Tuning a minibinder against a GNAT family N-acetyltransferase

The target is a GNAT family N-acetyltransferase from Actinomycetes, possibly one domain of the full protein.

Target sequence: MARLVLPTVAVHRSYLAAWDELEPGDERWMGAYSFTEEQIPRSQVSTPEGFAQLVEELKAQADPFRARLPHLVPMTSLWFVEGDEWLGRLSIRHELTPQLHELGGHIGYVVRPSARRQGYATQMLEQSLPFAAKLGIDPALVTCDEDNDASRKVIEACGGEFEDNRHGKLRYWVPTRTT

Starting minibinder, 71 residues: GLTLEEQLIVLHLQIGAVLKEAERKEKAGELTPEIYEELFDELMRLKKEMNRVEKELNEKTGKFRDPKTVQ

A model of the two together, with the target as the first chain:
């Protein structure tokens, strides 16, 4: 059964395979960024040492004492895994900047291309809600592009309440503590 | 019951909450030596618990076979 977990070196091979499914230019979807928003290149991530560094970097991004760019907030990164398979990632920003309040929201997620349309995005978002609640987030702001029907349905299936459309983003508030 | 993986996420969040409280107290000028010690002790307890859960998870998903065990 697929579950959200902390980033782990155990899924290294599957993470690289997922990276290779992406179209050129979409590498940003893998979430391999430093605290300065610098994309960590695949050549670094492909080594055991570089992957362990990525795992530790992602965990450290939740630390409020960590130096970061002014527009960044502490963020919890979770990976969606089944066995040794990396299926996607979900991020929970601990607070909203004005930009996040307009467009980015609290929770963002990506499903690996080959794993899409199997209900995994809904499972990821559902599984994240208790963790968002423990971070003191209720309700959580979750957004999707106005033309992204699949993501809209995911958010609505998780109890999202539509607020408005800003700059082509549908903005929903998702309860995190009700079941 | 929480799975071991869910326990690790919860522990990670709890460590973050201790760090956030320390930051809040420091910025407010309220981080006394006594409060610092309390927060440090809780942080160490959570880290030890996280290490224990990680070890148990690795054992359950582990790659070790006892060389003397045969099929």
């Amino acid at each position: 059964m697929a579950r959200l977990v902390l980033p782990t070196v155990a899924v290294h091979r599957s993470y690289l395979a997922a990276w290779d499914e992406l179209e050129p230019g979409d590498e940003r979807w893998m979430g391999a960024y430093s605290f300065t928003e610098e994309q960590i290149p695949r050549s670094q991530v492909s080594t055991p040492e570089g992957f362990a560094q990525l795992v530790e970097e992602l965990k450290a991004q939740a630390d409020p004492f960590r130096a970061r760019l002014p527009h960044l907030v502490p963020m919890t990164s979770l990976w969606f895994v089944e066995g040794d398979e990396w299926l996607g990632r979900l991020s929970i920003r601990h607070e909203l900047t004005p930009q996040l309040h307009e467009l980015g929201g609290h929770i963002g997620y990506v499903v690996r291309p080959s794993a899409r349309r199997q209900g995994y995005a809904t499972q990821m978002l559902e599984q994240s809600l208790p963790f968002a609640a423990k971070l003191g987030i209720d309700p959580a702001l979750v957004t999707c592009d106005e033309d992204n029907d699949a993501s809209r349905k995911v958010i609505e299936a998780c109890g999202g309440e539509f607020e408005d459309n800003r700059h082509g983003k549908l903005r929903y508030w998702v309860p995190t503590r009700t079941t | 019951g929480l799975t071991l993986e869910e326990q690790l996420i919860v522990l990670h969040l709890q460590i973050g909450a201790v760090l956030k409280e320390a930051e809040r107290k420091e910025k407010a000028g309220e981080l006394t030596p006594e409060i610092y010690e309390e927060l440090f002790d809780e942080l160490m307890r959570l880290k030890k618990e996280m290490n224990r859960v990680e070890k148990e998870l690795n054992e359950k998903t582990g790659k070790f076979r006892d060389p003397k065990t045969v099929q």

The site on the target combines a hydrophobic patch (Leu4, Val5, Leu6, Leu78, Phe131 and Leu135), the basic residues Arg3, Lys59 and Lys134, and a loop containing Asp63, Pro64 and Phe65. The binder meets it mainly through its first helix. Nothing here is measured: all structures and effects on binding are computed. Each variant is made from and compared with the working design, the best so far.

1. E54N changes Glu54 in the binder's second helix, which grazes target Lys59. Carrying it, the binder is predicted to bind worse than the starting design. Its placement on the target is uncertain, but losing a negative charge near the lysine may be the cost.

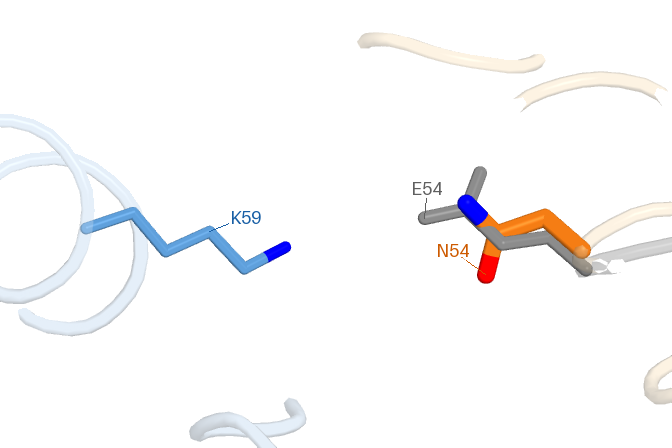
E54N near target Lys59, with the old side chain gray, the new one orange and target residues blue. The close-ups each come from a single predicted structure, whose polar contacts are dashed; the text goes by what most predictions agree on, which may be fewer bonds.

2. L13Y replaces first-helix Leu13, which rests against target Phe131, Lys134 and Leu135. This variant is expected to associate less readily than the working design. No reliable arrangement emerges, though an aromatic ring may be too bulky for the space leucine fills.

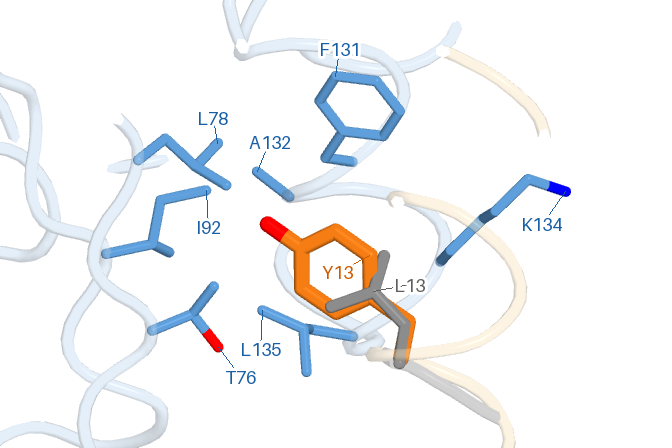
L13Y laid onto the earlier pose, with target Phe131, Lys134, Leu135 and their neighbors.

3. H12V alters first-helix His12, which lies against target Leu6 and Lys59. With this variant, binding is expected to decrease sharply. The new contacts cannot be assigned with confidence; short, branched valine probably cannot cover the surface that a flat ring does.

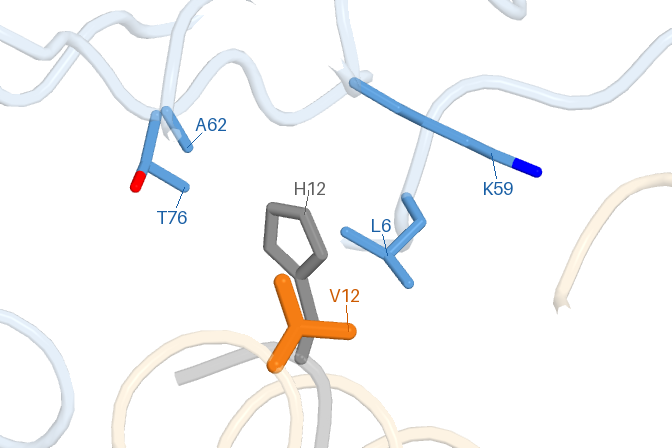
H12V with target Leu6, Lys59, Ala62 and Thr76.

4. H12M gives the same position, beside target Leu6 and Lys59, a longer, flexible side chain. Once it is made, the predicted interaction is severely undermined. Again there is no dependable pose, and the result suggests that hydrophobic length is no substitute for a ring.

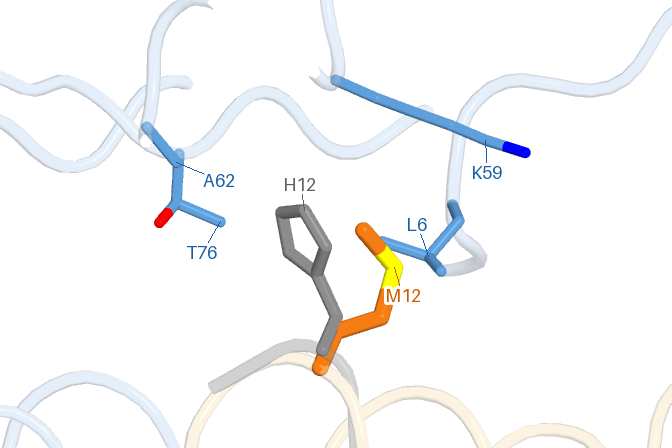
H12M laid onto the earlier pose, with target Leu6, Lys59, Ala62 and Thr76.

5. L19K changes first-helix Leu19, which touches target Pro64 and Phe65. On this prediction, it would make binding much stronger. Lys19 keeps both contacts and also reaches target Asp63, forming a salt bridge. Its hydrocarbon stem likely does leucine's job while its charged tip adds an attraction. L19K is carried forward into the working design.

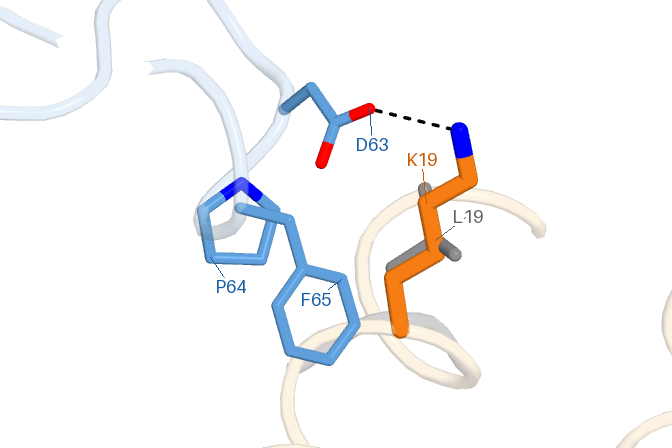
L19K with target Asp63, Pro64 and Phe65.

6. R65F replaces Arg65 in the binder's tail loop, which lies against target Thr8 and forms a backbone hydrogen bond with it. I read the prediction as a non-event for binding, and the change is not kept. The phenylalanine only brushes target Val9, so the Thr8 contact seems dispensable.

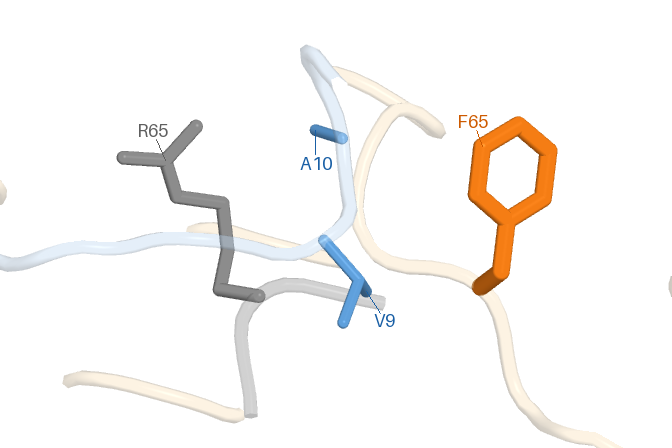
R65F near target Val9 and Ala10, with the old binder laid onto the new pose.

7. E54Y returns to binder Glu54, which has no consistent target contact in the working design. With tyrosine there, the binder is predicted to bind far worse. The complex is too uncertain for contacts to explain this, although both changes at this position remove a negative charge.

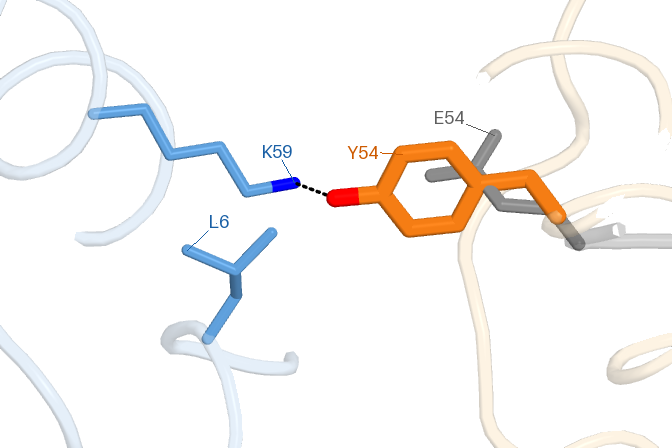
E54Y with target Leu6 and Lys59.

8. K68Y changes tail residue Lys68, which sits against target Glu56. The modelled variant associates less readily than the working design. Tyr68 merely skims target Val9, probably a poor exchange for a positive charge beside an acidic residue.

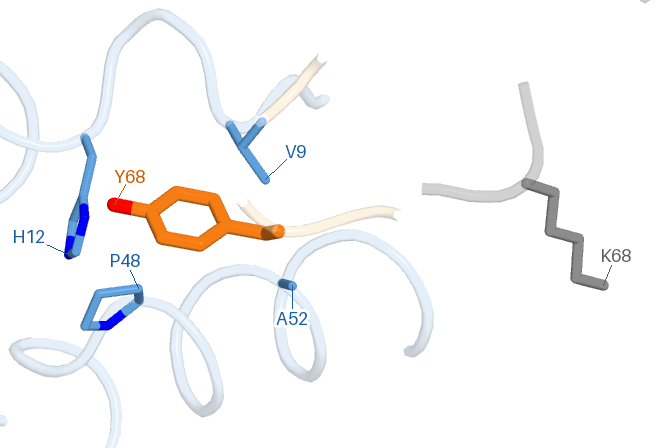
K68Y near target Val9, His12, Pro48 and Ala52, with the old binder laid onto the new pose.

9. P67I replaces the tail's Pro67, which leans on target Val9. Binding is expected to stay about level, so the working design stands. Ile67 makes no lasting contact with the target, suggesting that the proline's contact contributes little.

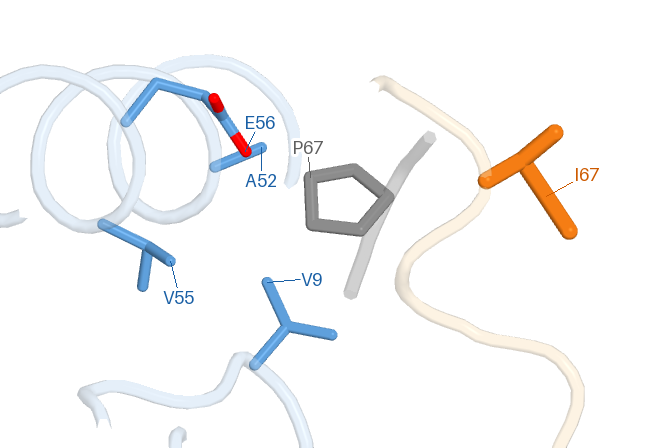
P67I with target Val9, Ala52, Val55 and Glu56.

10. R65L puts an aliphatic side chain in place of binder Arg65, the partner of target Thr8. The computed interaction is essentially preserved, and arginine stays. Like phenylalanine, leucine only grazes target Val9, which points to a tolerant position.

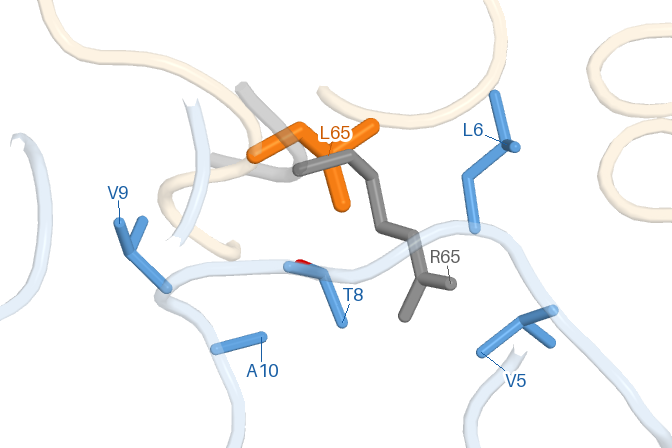
R65L with target Val5, Leu6, Thr8, Val9 and Ala10.

11. K63R changes the binder's loop residue Lys63, which forms a salt bridge with target Asp84. On this prediction, binding would be hardly different, and the change is set aside. Arg63 lacks the bridge and just reaches target Ala10, so that charge pair appears to matter little.

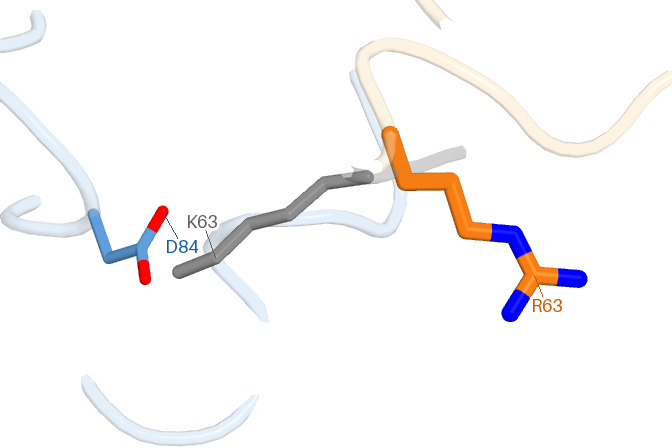
K63R with target Asp84.

12. H12Y offers target Leu6 and Lys59 a larger ring in place of binder His12. The prediction amounts to a draw, and histidine is retained. Tyr12 keeps those contacts, adds target Ala62 and Thr76, and hydrogen-bonds to the Lys59 backbone. This supports a need for a ring and shows that extra contacts need not bring a gain.

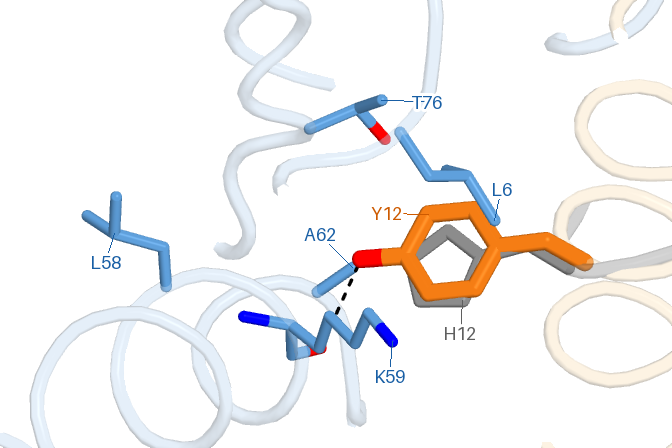
H12Y with target Leu6, Leu58, Lys59, Ala62 and Thr76.

13. L8V shortens first-helix Leu8, which has only a glancing contact with target Leu6. Carrying it, the binder is predicted to bind far worse. Yet Val8 settles against Leu6 and binder His12 gains target Ala62, so the contacts do not explain the loss. Valine's lower preference for helices is one possibility.

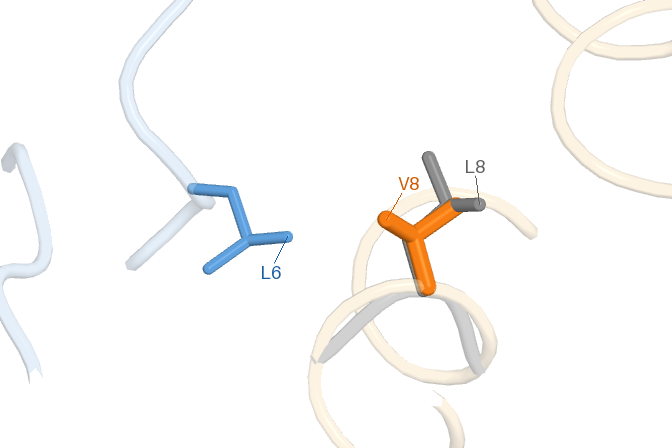
L8V with target Leu6.

14. H12M, now alongside Lys19, again replaces the histidine that meets target Leu6 and Lys59. The variant is expected to associate far less readily than the working design. Its position on the target is unresolved; apparently Lys19 cannot compensate for the missing ring.

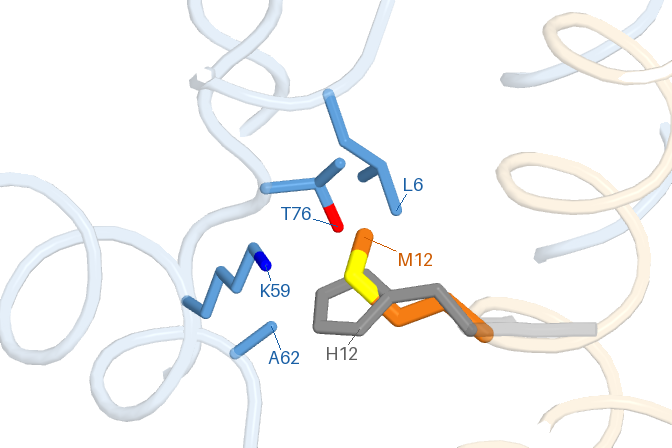
H12M with target Leu6, Lys59, Ala62 and Thr76.

15. I9A trims first-helix Ile9, which nestles among target Leu4, Val5, Leu6, Leu78 and Phe131. Binding is expected to fall steeply. No trustworthy pose results, and alanine's methyl group is probably too small to cover this hydrophobic patch.

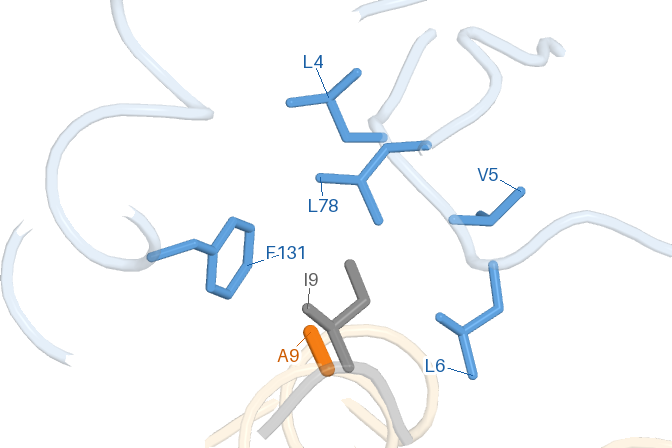
I9A laid onto the earlier pose, with target Leu4, Val5, Leu6, Leu78 and Phe131.

16. M50L changes second-helix Met50, which lightly touches target Leu6. Once it is made, the modelled interaction is greatly weakened. Leu50 has no stable target contact, while binder Ile9 loses target Leu4 and binder His12 gains target Ala62. Branching might disturb how the binder's helices fit together, but these small shifts do not account for so large an effect.

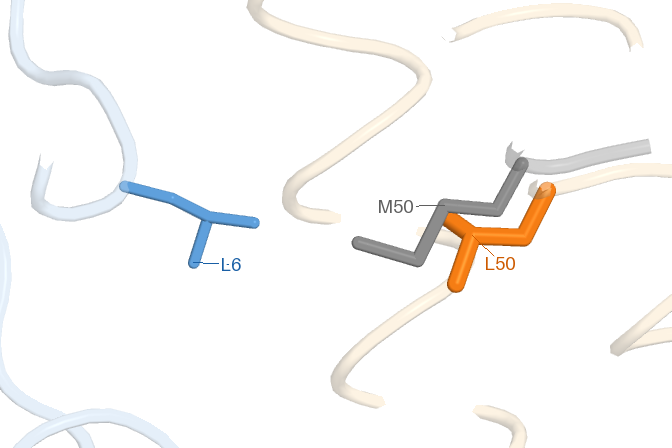
M50L with target Leu6.

17. E23I replaces first-helix Glu23, which lies against target Phe65. On this prediction, it would make binding stronger. Ile23 covers target Pro64 as well as Phe65, and binder Lys20 now touches Pro64 and hydrogen-bonds to target His94. A hydrophobic side chain likely suits the proline and phenylalanine rings better than a carboxylate does. E23I joins the working design.

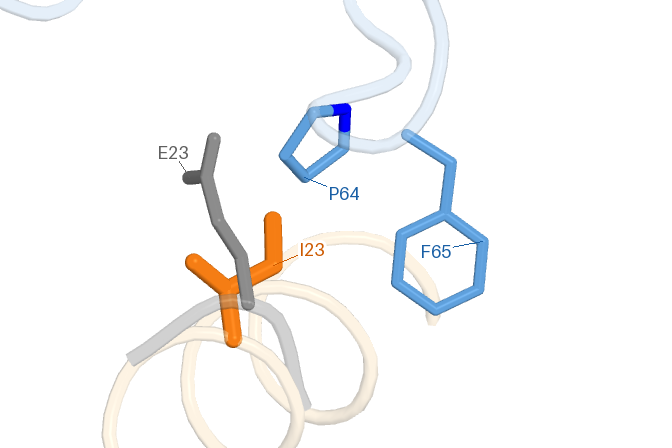
E23I with target Pro64 and Phe65.

18. L13F revisits binder Leu13, seated against target Phe131, Lys134 and Leu135. I read this prediction as a heavy loss for binding, and leucine stays. Phe13 keeps Phe131 and Leu135 but trades Lys134 for target Thr76. Since tyrosine also fares poorly, the ring's bulk or shape is a likelier problem than tyrosine's hydroxyl.

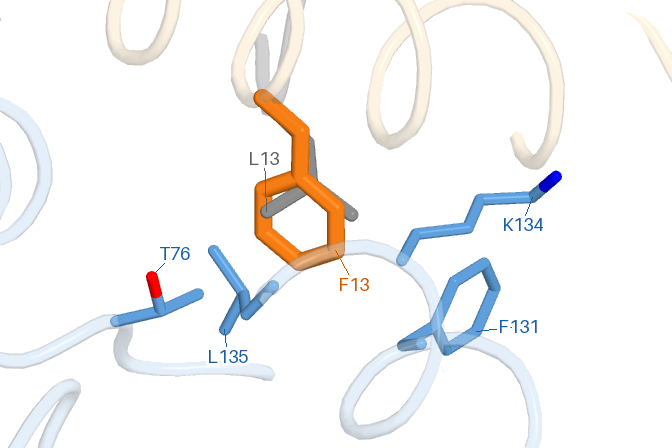
L13F with target Thr76, Phe131, Lys134 and Leu135.

The best design overall carries L19K and E23I. It is predicted to bind far better than the start, and its interface is modelled with confidence.

Final sequence: GLTLEEQLIVLHLQIGAVKKEAIRKEKAGELTPEIYEELFDELMRLKKEMNRVEKELNEKTGKFRDPKTVQ

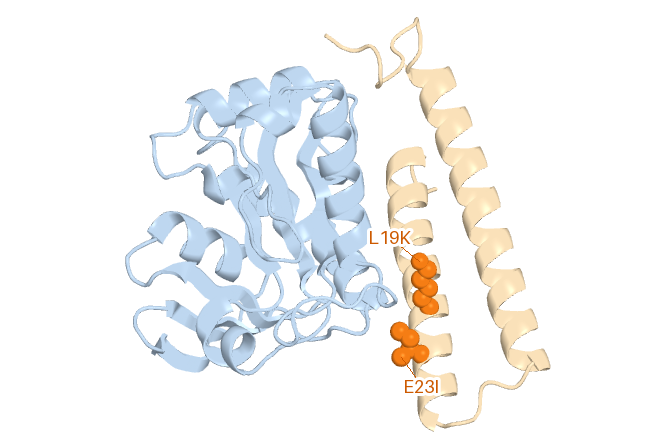
The final complex, with the target pale blue, the binder pale orange and the side chains changed by L19K and E23I as orange spheres.

The predictions favor a binder whose first helix carries the interface. On the target's hydrophobic patch, they prefer a substantial aliphatic side chain such as isoleucine at binder position 9, a histidine or tyrosine ring at 12, and leucine at 13. Binder Glu6 pairs with target Arg3, though no variant tests it. Facing the target's loop, they favor lysine at 19 to pair with Asp63 and isoleucine at 23 to cover Pro64 and Phe65.

They argue against alanine at binder position 9, valine or methionine at 12, and aromatic rings at 13. Binder Leu8, Met50 and Glu54 are best left alone despite their scant contact with the target. The tail accepts the changes tried at 63, 65 and 67 without predicted benefit, while lysine is preferred to tyrosine at 68.